# Nanobody substitutions against a Porphyromonas DUF177 protein

The target is a DUF177 domain-containing protein from Porphyromonas.

Target sequence: MSHGGHYTIHFKGLPQGVSTEDFVADSAFLESRPTFDLSGGPVACAIRIDRVGDTFDLQLTLSGSVETHCDRCLAPLEMRVDMTQHLVVKLGNQYEEVSDEEIIVPHHSPSLDCADLIYDLIVLSLPISRMHPDGACAEDMQAILDDLDPTAEGEKDGRWAKLDALRDSLQQEKDK

Starting nanobody, numbered sequentially along the chain: EVQLVESGGGLVQAGGSLRLSCVASGIPIRDSLMAWYRQPPGNERDWVATIFKDVAFYADSVKGRFTVSRDNAKNTLYLQMNSLEPEDTATYYCWDGINQIWGQGTLVTVSS

The predicted pose of the binder on its target:
């Protein structure tokens, strides 16, 4: 199995220079976290780690698809995940998320559980509107929605425009 | 340095088949995150397929018609394209997600 603790990177013993870690966000992973109505998968997560001393430069690249429901017609919707994120990990005395791009992990247990990070990156990669392309919804359902719902999706859902606060507010649940 | 070189593009009739190759040099592609993208004339680059270890993912528009695979001995990524349609006309690019490197592309033209 290529995953220590499923989604954990162990930094002890990594060589200087470049190495890689691999994770897959499958349907069990996505469905275990119900907040954003994601299922399906798989989403590959390739992590390039460039070690210089005790500083680890991570590049996380996510590629795959997820399944959700169209915000307009509520029918199943497949969405592509395509995301690259940079993260610096350093060793220190205790775990600390210094910023959205820098984490400190403890010397005595130099590891990082990436499960929440991977899930958050998948969500971040999705478009602001989770909808079929124009005209691809079922015509009858699309016409009904246009007639009956002038208020529900009349303006953009600011989910991603609100993302500027997301890192501090993830525990607040974004129900609509 | 990692370099990706695509080949195998050309003119093909609708309904036909074509196999694209992407030869990698400078790093082995085994177990890497690799993908094919395509750029139709006058349009943005679209994702086509990804291969990661033993798992392959496909855009809906190509599922069942295209197959991505790799040959570790030849350090080569392939895209087998069957049942080609005129809307498959594009420049096809190979991408290495680990090294963030693109090939120069190979043109596929599907005529009616």
């Amino acid at each position: 199995m290529s995953h220590g603790g499923h989604y954990t990177i162990h930094f002890k013993g990594l060589p200087q220079g470049v190495s890689t870690e691999d994770f897959v966000a499958d349907s069990a992973f996505l469905e275990s976290r119900p907040t954003f109505d994601l299922s399906g998968g798989p989403v590959a997560c390739a992590i390039r780690i460039d070690r210089v001393g005790d500083t680890f430069d991570l590049q996380l690249t996510l590629s795959g698809s997820v399944e959700t429901h169209c915000d307009r017609c509520l029918a199943p919707l497949e969405m592509r995940v395509d995301m690259t994120q940079h993260l610096v990990v350093k060793l220190g005395n205790q775990y600390e998320e210094v910023s959205d791009e820098e984490i400190i992990v403890p010397h005595h247990s130099p590891s990082l559980d990436c499960a929440d990070l991977i899930y958050d990156l998948i969500v971040l990669s999705l478009p602001i509107s989770r909808m079929h392309p124009d005209g691809a919804c079922a015509e009858d359902m699309q016409a009904i929605l246009d007639d009956l719902d002038p208020t529900a999706e009349g303006e953009k859902d600011g989910r991603w425009a609100k993302l500027d606060a997301l890192r501090d507010s993830l525990q607040q649940e974004k129900d609509k | 340095e990692v370099q990706l070189v695509e080949s195998g593009g050309g003119l093909v009739q609708a309904g036909g088949s074509l196999r694209l190759s992407c030869v990698a040099s400078g790093i082995p592609i085994r177990d890497s995150l690799m993908a094919w993208y395509r750029q139709p004339p006058g349009n943005e680059r679209d994702w086509v397929a990804t291969i990661f270890k033993d798992v392959a993912f496909y855009a809906d528009s190509v599922k069942g018609r295209f197959t991505v695979s790799r040959d570790n001995a030849k350090n080569t990524l392939y895209l087998q394209m069957n049942s080609l349609e005129p809307e498959d006309t594009a420049t096809y690019y190979c991408w290495d997600g680990i090294n963030q490197i693109w090939g120069q592309g190979t043109l596929v033209t599907v005529s009616s």

All structures and binding outcomes here are computed predictions, and none has been measured.

## CDR3 and CDR2 on the target's strands

N99L replaces the binder's Asn99, a CDR3 residue that only grazes target Arg48. Predicted affinity decreases relative to the starting design, which remains the running best. The variant cannot be placed on the target with confidence, and so faint an original contact does not explain the loss.

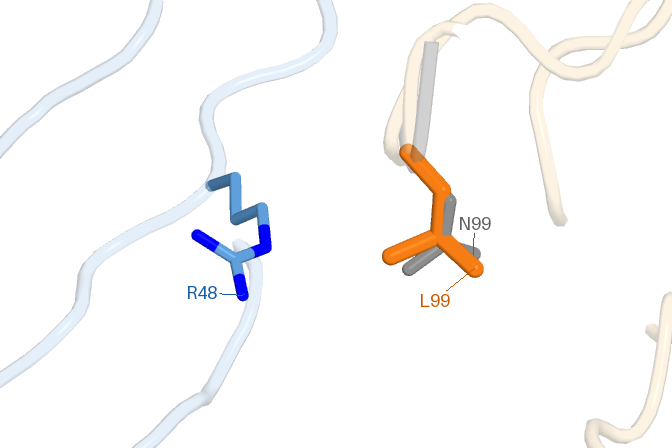
N99L near target Arg48, overlaid on the earlier pose, with the old side chain gray, the new one orange and target residues blue. These views use one predicted model apiece and draw its polar contacts as dashes; the text counts only contacts that most of the models share.

T50H changes Thr50 in the binder's CDR2, which hydrogen-bonds to target Ser63. According to the structural model, it decreases binding. No reliable pose emerges, perhaps because an imidazole ring cannot reproduce the bond made by threonine's short hydroxyl arm.

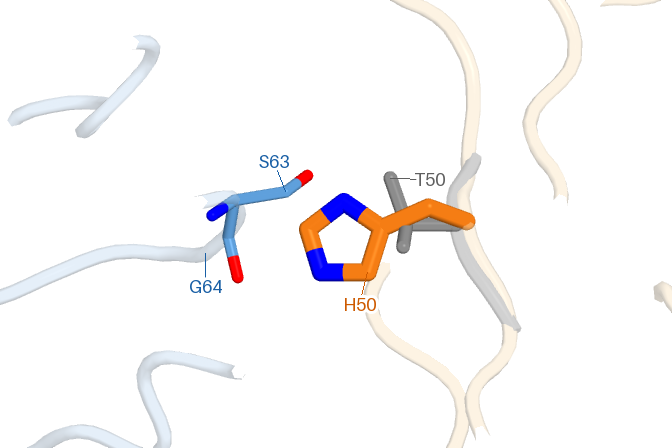
T50H overlaid on the earlier pose, with target Ser63 and Gly64.

I98R puts a charge on the binder's Ile98, which lies against target Thr20 and Arg48 and makes a backbone hydrogen bond to Gln59. The prediction is unfavorable, and the binding mode becomes uncertain. Trading a hydrophobic contact for a positive charge beside the target's arginine is a plausible cause.

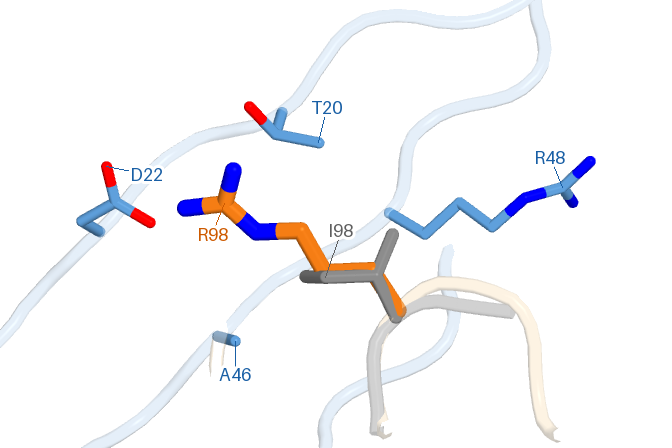
I98R overlaid on the earlier pose, with target Thr20, Asp22, Ala46 and Arg48.

F57I replaces the binder's Phe57, a CDR2 residue whose ring covers target Pro42, Ala44, Ser63 and Gly64. Introducing it is expected to raise binding greatly, and it is carried forward. Ile57 keeps the contacts with Pro42 and Gly64, while binder Thr50 now nestles against Ser63 as well as bonding to it. A compact, branched side chain may let this loop settle closer to the target's small residues.

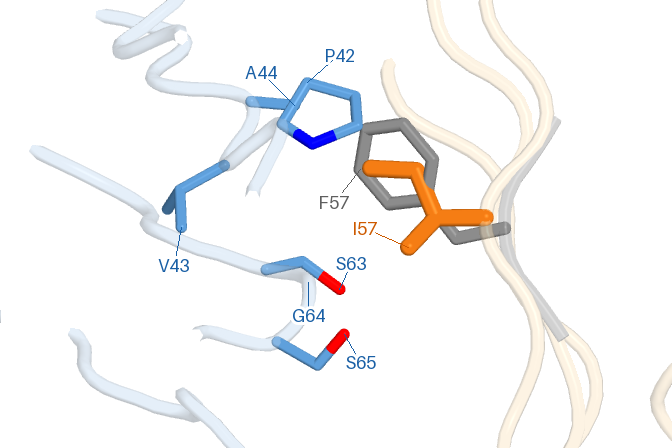
F57I with target Pro42, Val43, Ala44, Ser63, Gly64 and Ser65.

## Along CDR2

A56T alters the binder's Ala56, which has no stable contact with the target. The variant is predicted to perform better than the running best, so A56T joins F57I.

Thr56 makes no stable contact either. Elsewhere, binder Arg45 gains a backbone hydrogen bond to target Arg80. The binder also loses the contacts of Phe52 with target Val24 and Ile98 with target Thr20, along with the salt bridge from Lys63 to target Glu78. An indirect effect on loop shape is possible, but these contacts do not explain the gain.

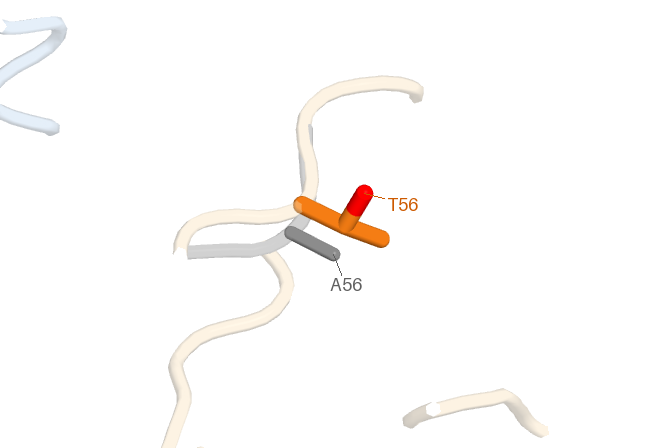
A56T, with no target residue near enough to be drawn.

K53R exchanges one basic residue for another at the binder's Lys53, which rests against target Asp22. Computed affinity decreases relative to the running best. Arg53 keeps that contact and forms a salt bridge with Asp22, so the contacts give no clear reason for the drop. An attractive charge pair does not by itself make a better design.

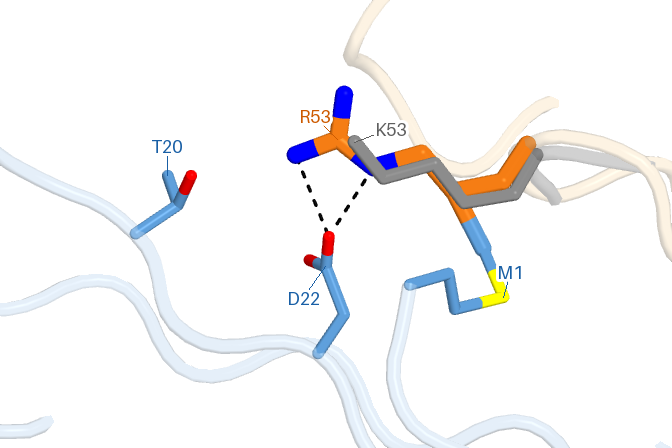
K53R with target Met1, Thr20 and Asp22.

T50Y places an aromatic ring at the binder's Thr50, which both touches and hydrogen-bonds to target Ser63. In the model, binding decreases sharply and no dependable pose remains. Tyrosine has a hydroxyl too, but probably holds it much too far from the backbone to serve the same purpose.

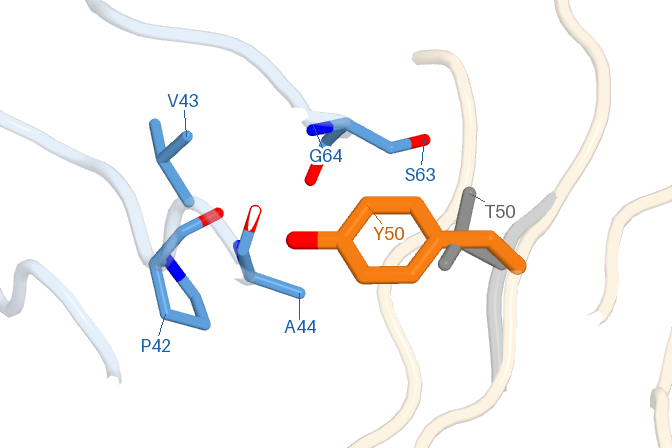
T50Y overlaid on the earlier pose, with target Pro42, Val43, Ala44, Ser63 and Gly64.

## Around target Thr61 and Ser63

L33F enlarges Leu33 in the binder's CDR1, which sits on target Ala44, Ala46 and Ser63. The computed effect is strongly unfavorable.

Phe33 keeps those partners and also reaches target Thr61. However, binder Arg45 loses its backbone bond to target Arg80, Ile98 leaves target Ala46, and Gln100 loses a hydrogen bond to target Thr84. The ring may act as a wedge, adding local contact while disturbing the wider fit.

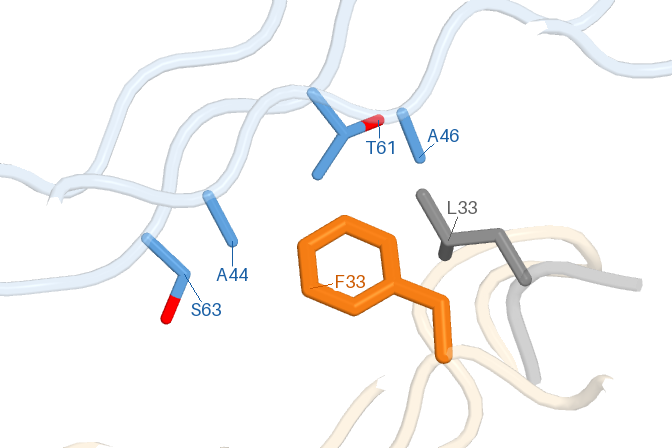
L33F with target Ala44, Ala46, Thr61 and Ser63.

G97H adds a side chain to Gly97 in the binder's CDR3, which makes a backbone hydrogen bond to target Thr61. Introducing it is predicted to lower binding greatly, leaving no trustworthy pose. The bond may require a close approach or a backbone shape that glycine allows and histidine does not.

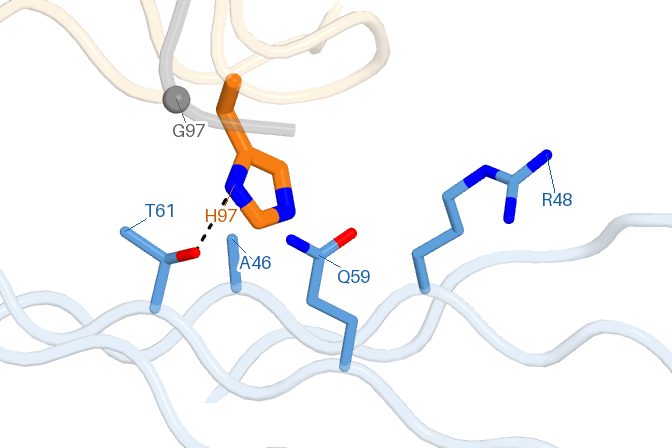
G97H with target Ala46, Arg48, Gln59 and Thr61.

T50V swaps a hydroxyl for a methyl on the binder's Thr50, the hydrogen-bond partner of target Ser63. The modelled variant performs far worse than the running best and cannot be docked with confidence. Valine is nearly the same shape as threonine, so the hydroxyl appears to matter. Together with histidine and tyrosine, it suggests that this position needs both small size and a hydrogen bond.

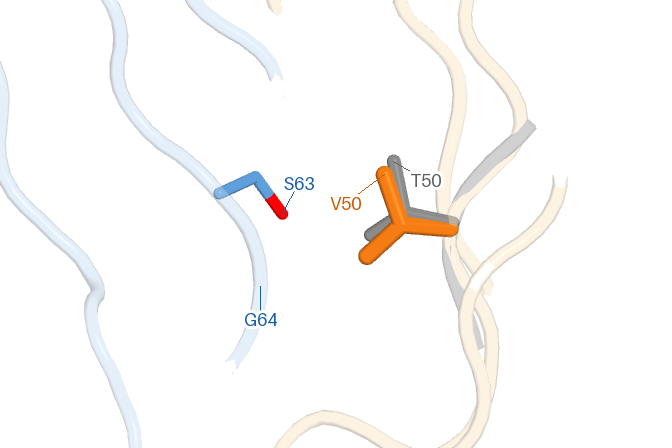
T50V overlaid on the earlier pose, with target Ser63 and Gly64.

## Around target Asp22 and Ala46

K53Y replaces the binder's Lys53, next to target Asp22, with a neutral aromatic residue. Predicted affinity falls far below that of the running best. The nanobody adopts a different pose, with Tyr53 against target Pro133 and Ala136. Lysine may help position the loop at Asp22, although the arginine variant suggests that charge is not its only contribution.

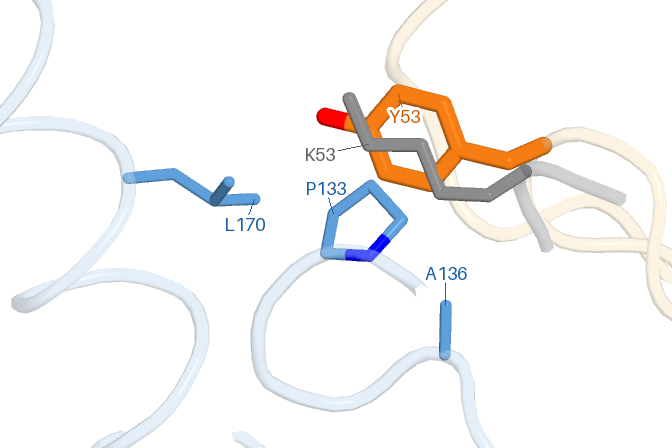
K53Y with target Pro133, Ala136 and Leu170, the old binder overlaid on the new pose.

I98Q introduces a polar amide at the binder's Ile98, which now touches target Ala46 and Arg48 and retains its backbone bond to Gln59. According to the model, binding decreases steeply.

Gln98 keeps Ala46 and the backbone bond but loses Arg48. Binder Phe52 regains target Val24 and Gln100 bonds to target Thr61, without making up the difference. Since arginine also fares worse here, a hydrophobic side chain against the stalk of Arg48 seems to be preferred.

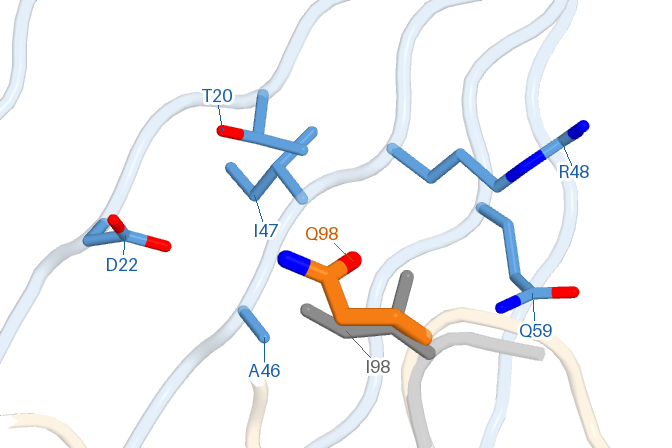
I98Q with target Thr20, Asp22, Ala46, Ile47, Arg48 and Gln59.

F52H puts a smaller, polar ring at Phe52 in the binder's CDR2, which spans target Asp22, Ala44, Cys45 and Ala46. The prediction is highly unfavorable, with no well-defined pose. This largely nonpolar patch probably offers histidine little in return for the water it must shed.

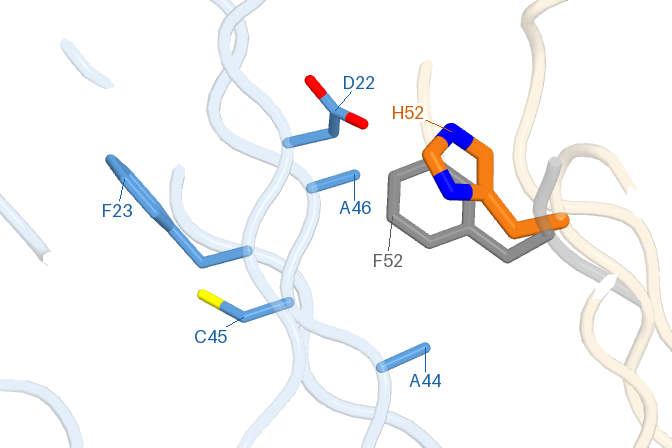
F52H overlaid on the earlier pose, with target Asp22, Phe23, Ala44, Cys45 and Ala46.

F52L presents the same patch with an aliphatic side chain in place of the binder's Phe52. Introducing it is expected to raise binding, and it joins F57I and A56T in the running best. Leu52 retains target Asp22, Ala44 and Ala46 while giving up Cys45. Taken with histidine, this suggests that hydrophobic character matters here and a ring is dispensable.

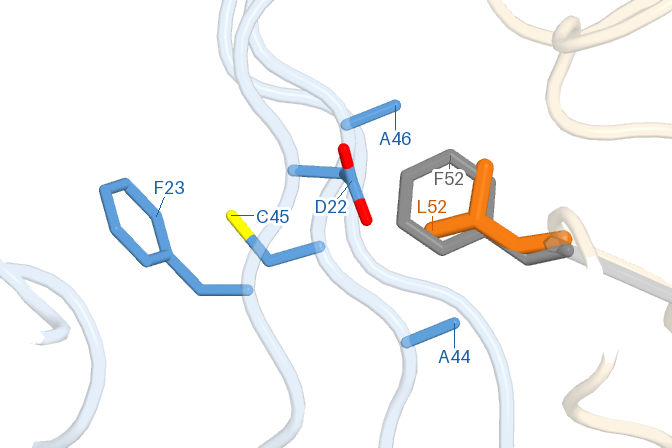
F52L with target Asp22, Phe23, Ala44, Cys45 and Ala46.

## Around target Ala44

L33T shortens the binder's Leu33 and adds a hydroxyl where it meets target Ala44, Ala46 and Ser63. The variant is predicted to perform far worse than the running best, and its placement is unreliable. Threonine is probably too short and polar to cover the alanines, whereas phenylalanine appears too bulky.

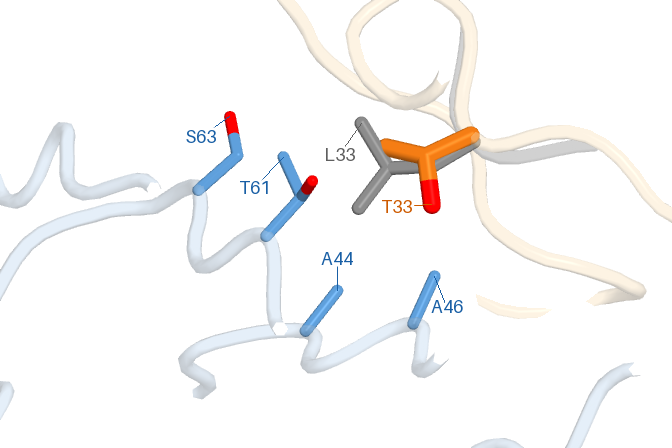
L33T overlaid on the earlier pose, with target Ala44, Ala46, Thr61 and Ser63.

I57Y puts an aromatic ring in place of the binder's Ile57, now touching target Pro42, Val43, Ala44 and Gly64. Computed affinity drops greatly relative to the running best, and no convincing pose is found. Isoleucine thus outperforms both phenylalanine and tyrosine, which points to limited room for a ring.

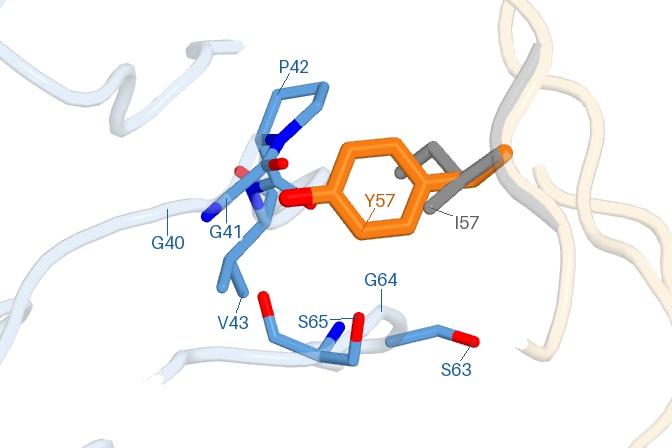
I57Y overlaid on the earlier pose, with target Gly40, Gly41, Pro42, Val43, Ser63, Gly64 and Ser65.

## The whole interface

The best design combines F52L, A56T and F57I, all in CDR2. It is predicted to bind far better than the starting nanobody, and its interface is modelled with confidence.

Final sequence: EVQLVESGGGLVQAGGSLRLSCVASGIPIRDSLMAWYRQPPGNERDWVATILKDVTIYADSVKGRFTVSRDNAKNTLYLQMNSLEPEDTATYYCWDGINQIWGQGTLVTVSS

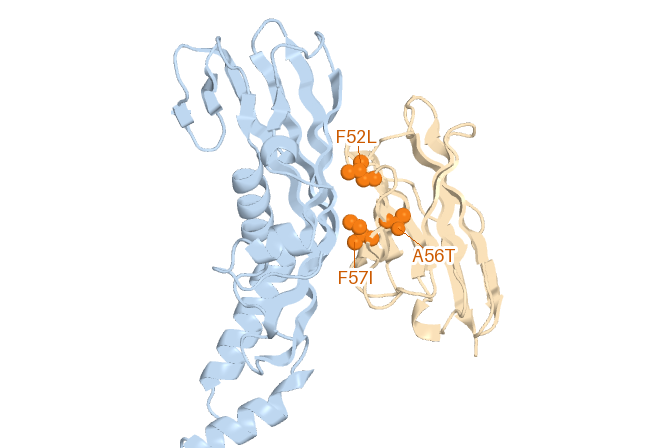
The final complex, with the target pale blue, the binder pale orange and the side chains from F52L, A56T and F57I as orange spheres.

The predictions favor a binder that covers the target's strands with medium-sized aliphatic side chains. Binder Leu33 and Leu52 share target Ala44 and Ala46, Ile57 covers the patch around target Pro42 and Gly64, and Ile98 lies against target Ala46 and Arg48. Binder Trp47, against target Gly64, Ser65 and Arg80, and Trp95, against target Thr61, extend the interface, though no variant tests them.

Among the binder's other positions, the models favor Thr50 for its short hydroxyl reaching target Ser63, Lys53 for a salt bridge with target Asp22, and Gly97 at the backbone bond to target Thr61. Thr56 is preferred to alanine despite having no stable contact.

The predictions argue against aromatic rings at binder positions 33, 50, 53, 57 and 97, and against polar replacements at 33, 52 and 98. They also disfavor leucine at 99, and even the conservative-looking valine at 50 and arginine at 53.